# Fitting a helical minibinder to a RelE/ParE toxin

The surface covered by this binder is a patch of the toxin's β-strands, bordered by loops and an acidic stretch of helix. The toxin belongs to the RelE/ParE family of type II toxin-antitoxin systems and comes from Pseudomonadota.

Target sequence: MKVEFHPDALAEYEDAAHYYAECQPGLEVRFIAAVEHTLQQISDAPESWRILEEDVHWHLTRVFHYAALYTIEKDYVLIIAVMH

Starting binder, 74 residues: GPAIRARIEILRMRIYVLGLRIKLSTIKIQESKEAAERGDKEAAARIRDLRAYKADYKRRRHANKLEVRALQLQ

The predicted pose of the binder on its target:
Amino acid sequence: MKVEFHPDALAEYEDAAHYYAECQPGLEVRFIAAVEHTLQQISDAPESWRILEEDVHWHLTRVFHYAALYTIEKDYVLIIAVMH
Amino acid sequence: GPAIRARIEILRMRIYVLGLRIKLSTIKIQESKEAAERGDKEAAARIRDLRAYKADYKRRRHANKLEVRALQLQ
Repeated sequence: MKVEFHPDALAEYEDAAHYYAECQPGLEVRFIAAVEHTLQQISDAPESWRILEEDVHWHLTRVFHYAALYTIEKDYVLIIAVMH
Repeated sequence: GPAIRARIEILRMRIYVLGLRIKLSTIKIQESKEAAERGDKEAAARIRDLRAYKADYKRRRHANKLEVRALQLQ
């Protein structure tokens, strides 16, 4: 199932990646890989992860402990937040 | 006008998502307290950080609600 981002969620994801790049070169690459792994899990099985409220699901990255919050639309997943 | 309505819609979505962030932070705090009971030595620091994030989300949500109120009075 394809994954789309709300503009605010995408901005937040980009801001987090920039933060990690400033902390240490290469750390942003590991952060992006962790988030992309989580997004792949969501894409593969969108209904499998915990519900936070009504139709909003959430799933954590394995490292960095970020949460991706999302809704399941007709033919795509909408990421509505990427939060620590 | 259409610009004001568009701004209100953006802010309402942000208010809603900040509400979800607050709720999730509360869940993460509770799960960290349970981890502390099981001997997780890092749980106290994590709870402290989560409380700071939650407080920030509350401040941002409140500020956005005030802006919506001000825009609606125009």

The binder's first helix runs across the patch, from target His6, Asp8 and Glu12, over Leu52, Trp58 and Met83, to Arg50 and His65. Its second helix meets target Met83 and His84. All structures and binding outcomes here are computer predictions, not measurements.

Mutations are always in the binder. Each mutant is made from, and compared with, the working design, meaning the best one so far.

## The first helix and the strand surface

Arg14Glu + Arg21Trp ranks far worse, and no reliable complex is predicted. In the starting design, binder Arg14 forms a salt bridge with target Asp8, while Arg21 pairs with target Glu12 and lies against Met83. Glutamate would bring like charges together, and tryptophan would put a bulky ring beside an acid. Either could be responsible.

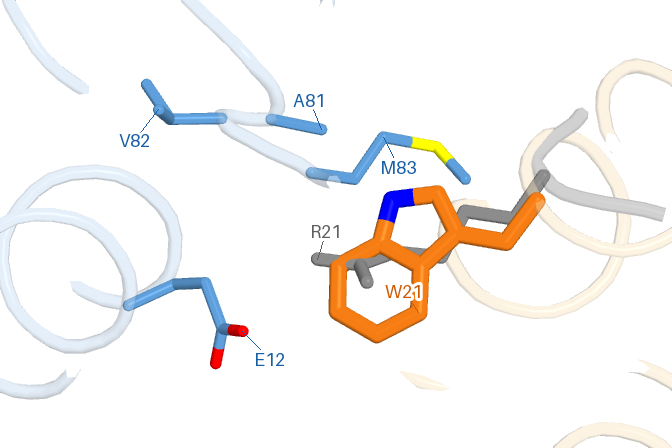
Arg21Trp near target Glu12, Ala81, Val82 and Met83, with the old side chain in gray, the new in orange and target residues in blue. Only one of the repeated predictions is pictured each time, with dashes for its possible hydrogen bonds; only those that persist from model to model count as bonds in the text.

Leu24Ala is predicted to be beneficial and becomes the working design. Alanine touches the same target residues as leucine did: Leu52, Trp58 and Met83. Binder Ile27 and Lys28 now reach target Trp58 too, and Arg21 gains a hydrogen bond to the backbone of target Val82, although Met13 slips off target His6. The smaller side chain probably lets the helix settle closer to this hydrophobic patch.

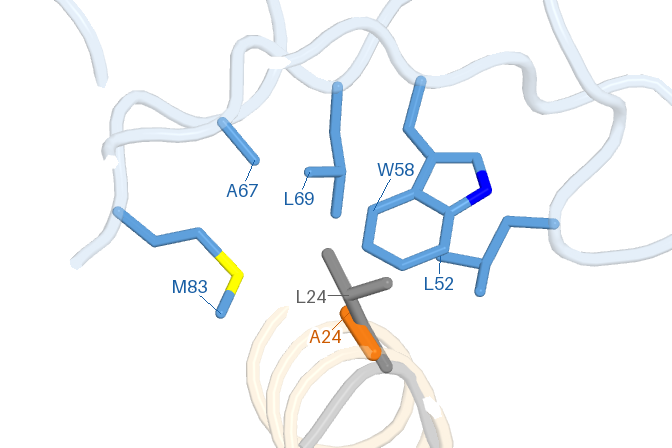
Leu24Ala among target Leu52, Trp58, Ala67, Leu69 and Met83.

With Ile27Ala, the modelled interaction gets weaker. Alanine still touches target Trp58, but binder Arg21 and Lys23 lose their hydrogen bonds to the target backbone at Val82 and Leu52. Isoleucine's larger surface may steady the helix against the tryptophan ring, so trimming a side chain need not help one turn further along.

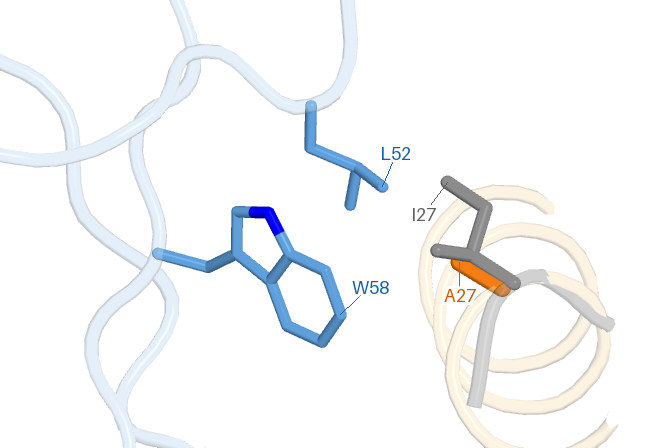
Ile27Ala beside target Leu52 and Trp58.

Ala24Leu + Ile27Tyr ranks far worse, leaving the binder without a dependable placement. Both original residues rest on target Trp58, and both replacements are larger. Crowding is plausible, but leucine at 24 did allow the starting design to dock, which suggests that the tyrosine or the combination adds to the trouble.

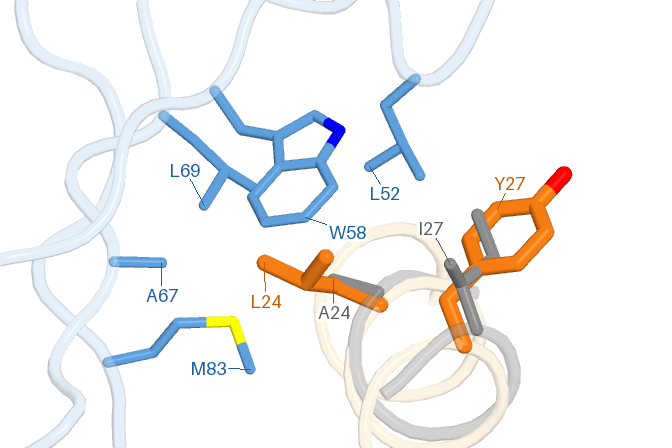
Ala24Leu + Ile27Tyr with target Leu52, Trp58, Ala67, Leu69 and Met83.

## Both helices, from His84 to the acidic rim

Tyr53Leu, in the second helix, is predicted to be strongly deleterious. Binder Tyr53 lies against target His84 and hydrogen-bonds to it; with leucine, no convincing complex emerges. Leucine is hydrophobic but has neither the flat ring nor the hydroxyl, and this mutant alone cannot say which is missed.

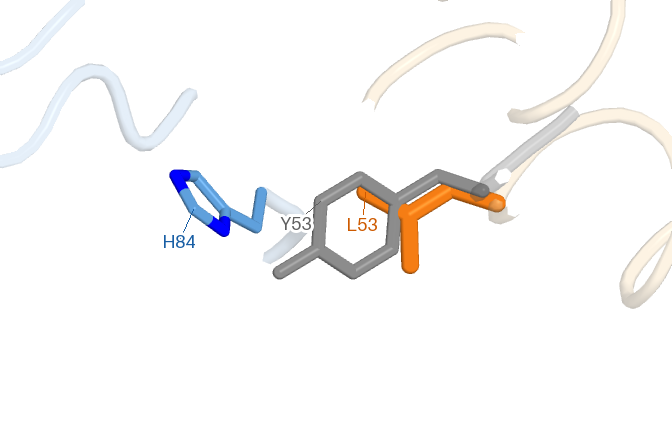
Tyr53Leu next to target His84.

Ala24Ile + Tyr57Gln also ranks far worse and yields no trustworthy bound structure. Isoleucine brings a branched side chain to the spot where alanine meets target Leu52, Trp58 and Met83. Glutamine removes the ring that binder Tyr57 lays on that same methionine. Both could disturb the packing around it, and their effects cannot be separated.

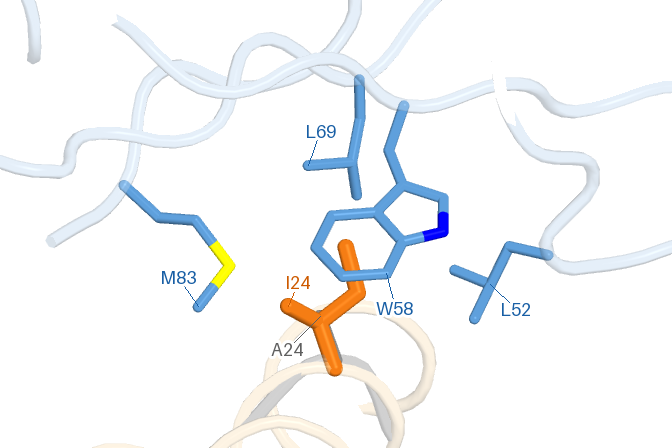
Ala24Ile among target Leu52, Trp58, Leu69 and Met83.

For Arg14His + Lys23Tyr, the modelled interaction is much weaker and its geometry uncertain. Histidine, short and mostly neutral, is a poor substitute for arginine opposite target Asp8. Binder Lys23 normally lies along target Leu52, hydrogen-bonds to its backbone and forms a salt bridge with Glu53. The mutant thus probably gives up charge pairing on both sides of the patch.

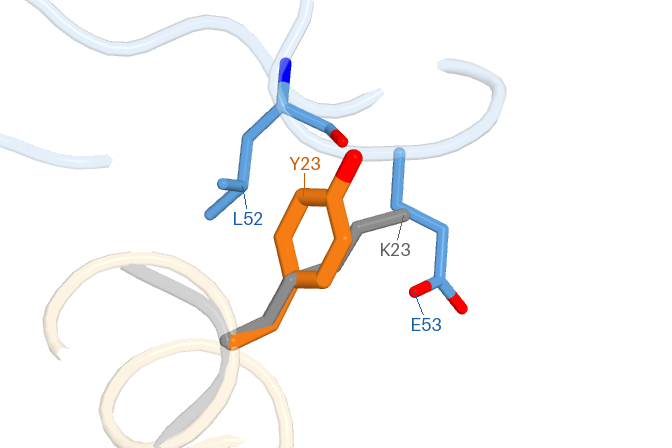
Lys23Tyr near target Leu52 and Glu53, with the mutant laid onto the earlier design's pose.

Arg14Lys + Ala24Phe ranks far worse, again with no reliable docking. Lysine keeps a positive charge for target Asp8, whereas phenylalanine needs much more room than alanine among target Leu52, Trp58 and Met83. The ring is the likelier problem, though it is not tested alone.

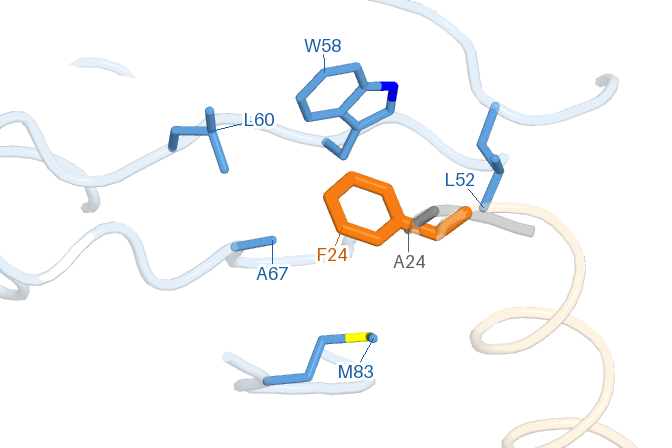
Ala24Phe among target Leu52, Trp58, Leu60, Ala67 and Met83.

Lys28Met + Tyr53Phe strengthens the modelled interaction, and both mutations are carried forward. Binder Lys28 touched target Trp58 and hydrogen-bonded to the backbone of His65; methionine packs against both residues. Phe53 stays on target His84 without a hydrogen bond, suggesting that the ring was what leucine lacked. Binder Arg21 loses its bond to the target Val82 backbone, and binder Arg60 loses a salt bridge with target Glu12. Nonpolar packing may outweigh these losses, but neither mutation can be credited alone.

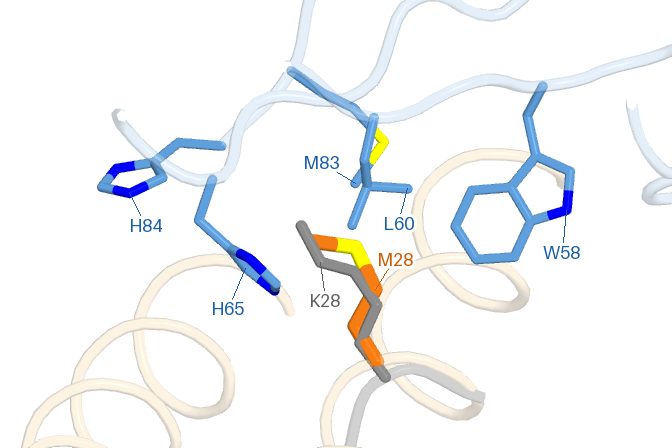
Lys28Met with target Trp58, Leu60, His65, Met83 and His84.

## Around Glu12, Ala81 and Met83

Arg21Gln ranks far better and joins the working design. The salt bridge to target Glu12 becomes a hydrogen bond, contact with Met83 persists, and the glutamine also packs against target Ala81. A shorter polar side chain seems to fit this partly hydrophobic site better than a long, charged one, even at the price of an ion pair.

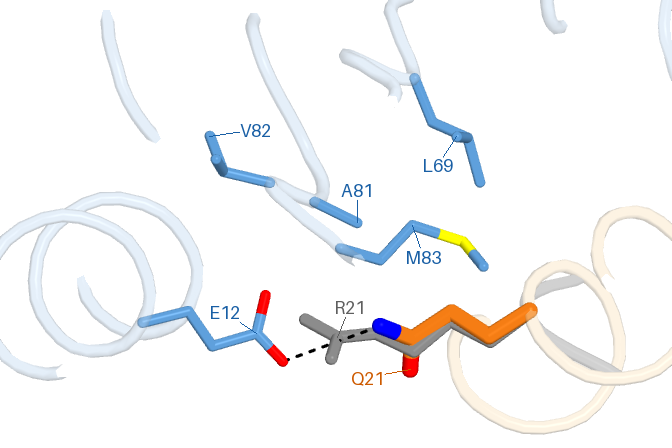
Arg21Gln among target Glu12, Leu69, Ala81, Val82 and Met83.

Val17Ile is predicted to be deleterious. Valine only grazes target Ile80 and Ala81, while isoleucine makes proper contact with Ile80. The added contact does not explain the result; perhaps the extra carbon holds the helix slightly away from the strand.

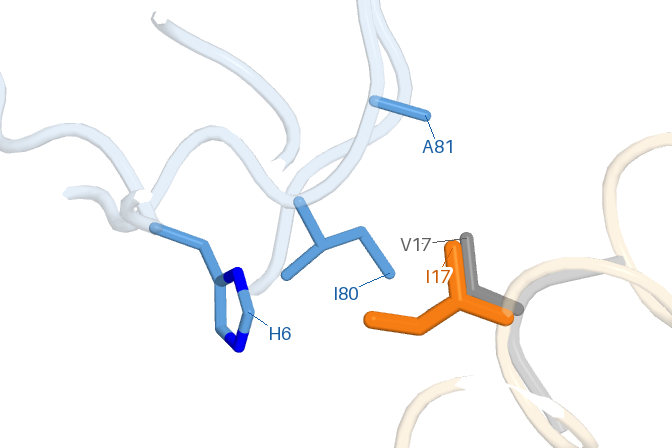
Val17Ile near target His6, Ile80 and Ala81.

Phe53Lys makes the modelled interaction much weaker, although lysine still touches target His84. A flexible, charged chain presumably cannot cover the histidine as a flat ring does. Together with the leucine mutant, this points to an aromatic preference at binder position 53.

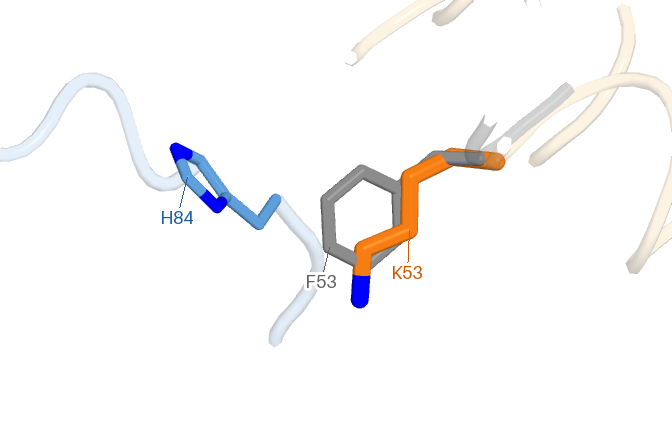
Phe53Lys next to target His84.

Arg14Lys + Ala24Val ranks worse. Lysine retains the salt bridge to target Asp8, and valine keeps alanine's partners while adding target Leu69. Elsewhere, binder Tyr16 touches and hydrogen-bonds to target Glu53, and Met28 reaches target Leu60. Against these gains, the only loss is Arg14's packing on Asp8. Tight space at 24 would fit the earlier mutants, but the lysine may share the responsibility.

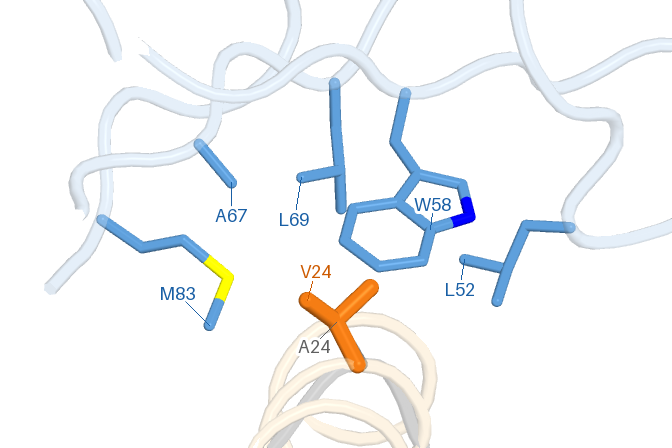
Ala24Val among target Leu52, Trp58, Ala67, Leu69 and Met83.

Val17Trp + Tyr57Asn is predicted to be strongly deleterious, and no credible complex is found. Tryptophan is far larger than the valine that skims target Ile80 and Ala81, at a position where even isoleucine ranks worse. Asparagine also takes away the ring covering target Met83. Crowding, lost packing or both could account for it.

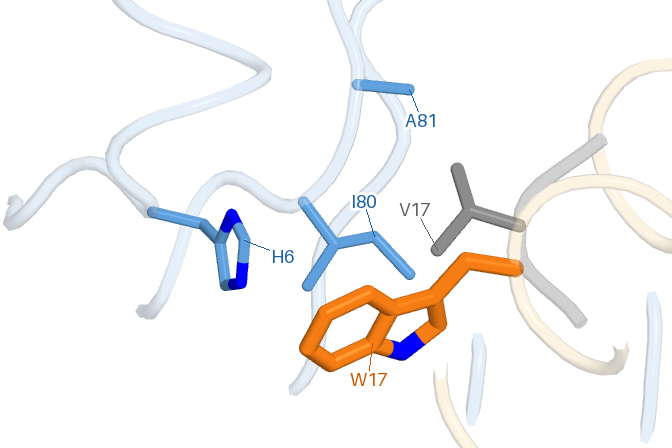
Val17Trp near target His6, Ile80 and Ala81.

## The periphery and the polar borders

Leu73Ala is predicted to be neutral and is not kept. Neither residue makes steady contact with the target from this end of the second helix, so there is little at the interface to change.

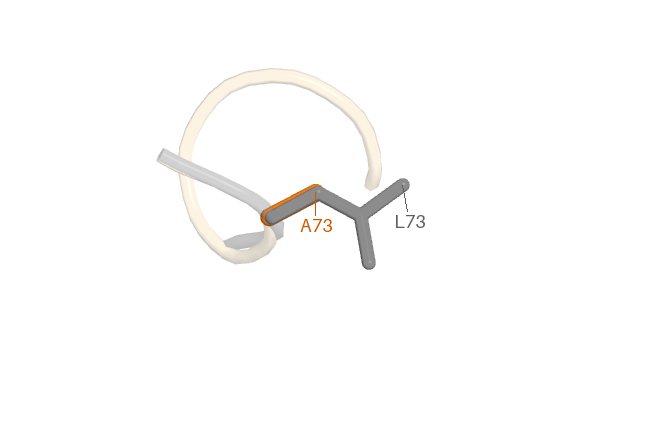
Leu73Ala, with no target residue close enough to be drawn.

Leu20Tyr weakens the modelled interaction. Like leucine, tyrosine packs on target Leu52, Glu53 and Val56, and it adds a hydrogen bond to Glu54. Binder Met13 and Val17 gain contact with target His6 and Ile80 respectively, but Lys23 loses its hydrogen bond to the backbone of target Leu52. The larger ring may shift the helix away from its preferred seat on this loop.

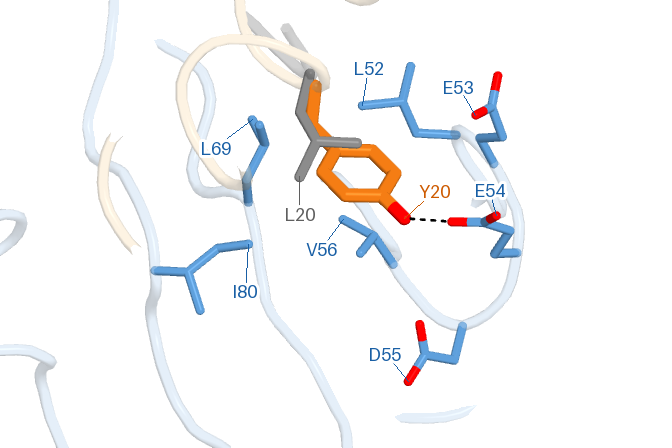
Leu20Tyr with target Leu52, Glu53, Glu54, Val56 and Ile80.

Met13Arg ranks better and is adopted. Methionine only brushes target His6. Arginine packs against that histidine, hydrogen-bonds to it and to the backbone of target Ile80, and forms a salt bridge with Asp8. Binder Arg14 stops packing on Asp8 but keeps its own salt bridge. The long side chain and its hydrogen-bond donors appear well matched to this polar edge.

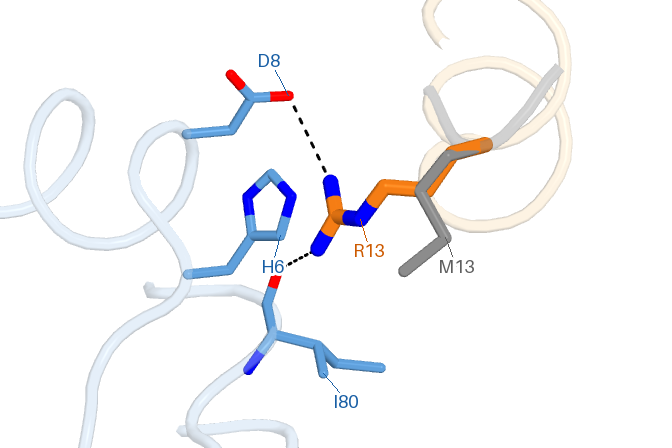
Met13Arg with target His6, Asp8 and Ile80.

Gln21Glu leaves the ranking essentially unchanged, so glutamine stays. Glutamate preserves the packing on target Ala81 and Met83 but replaces the hydrogen bond to Glu12 with a close approach of like charges. Binder Tyr57 gains a hydrogen bond to the backbone of target His84, which may compensate. The result suggests that size and shape matter more than charge at position 21.

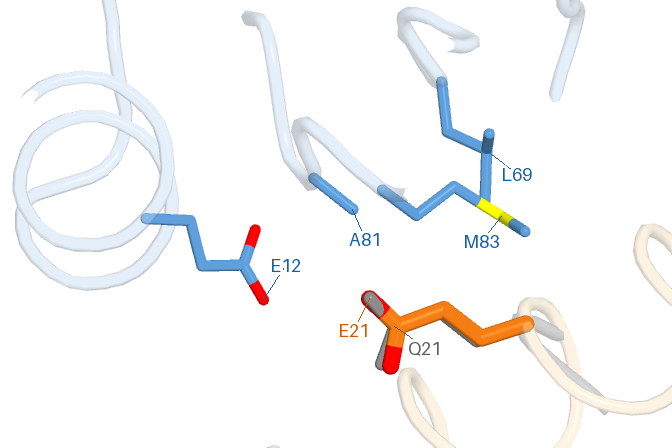
Gln21Glu among target Glu12, Leu69, Ala81 and Met83.

## The assembled interface

The best design carries Met13Arg + Arg21Gln + Leu24Ala + Lys28Met + Tyr53Phe. It ranks far better than the starting binder, and its interface is predicted with confidence.

Final sequence: GPAIRARIEILRRRIYVLGLQIKASTIMIQESKEAAERGDKEAAARIRDLRAFKADYKRRRHANKLEVRALQLQ

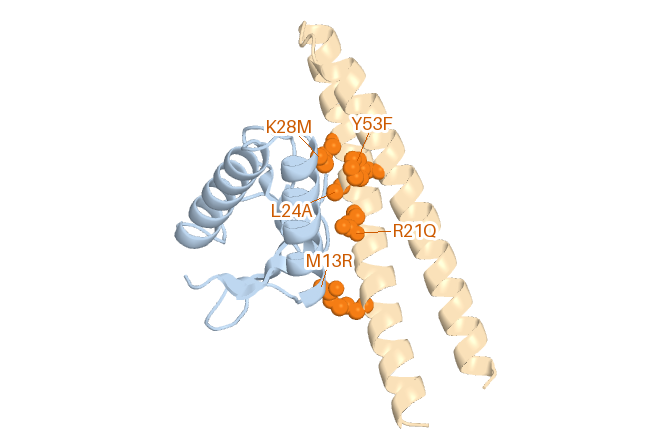
The final complex, with the target in pale blue, the binder in pale orange and side chains that differ from the start as orange spheres.

At the hydrophobic center, formed by target Leu52, Trp58 and Met83, the predictions favor a small residue at binder position 24, flanked by moderately sized nonpolar ones. Alanine suits 24, leucine ranks above tyrosine at 20, and isoleucine above alanine at 27. Methionine at 28 fits against target Trp58 and His65, though its benefit is seen only together with Phe53. Near target Ala81, the preference is for valine at 17 and a mid-sized polar residue such as glutamine at 21.

On the second helix, the models favor an aromatic ring at 53 against target His84. Tyr57 on target Met83 also looks worth keeping, although it is replaced only in double mutants.

Around the rim, the favored design supplies positive charges: binder Arg13 and Arg14 for target Asp8, and Lys23 for target Glu53. Binder Glu31 pairs with target Arg50, Tyr16 hydrogen-bonds to target Glu54, and Arg46 rests on target His65, but these positions are untested. The predictions argue against extra bulk at 17, 20 and 24, against losing the ring at 53, and against assuming that an added contact or salt bridge makes a better fit.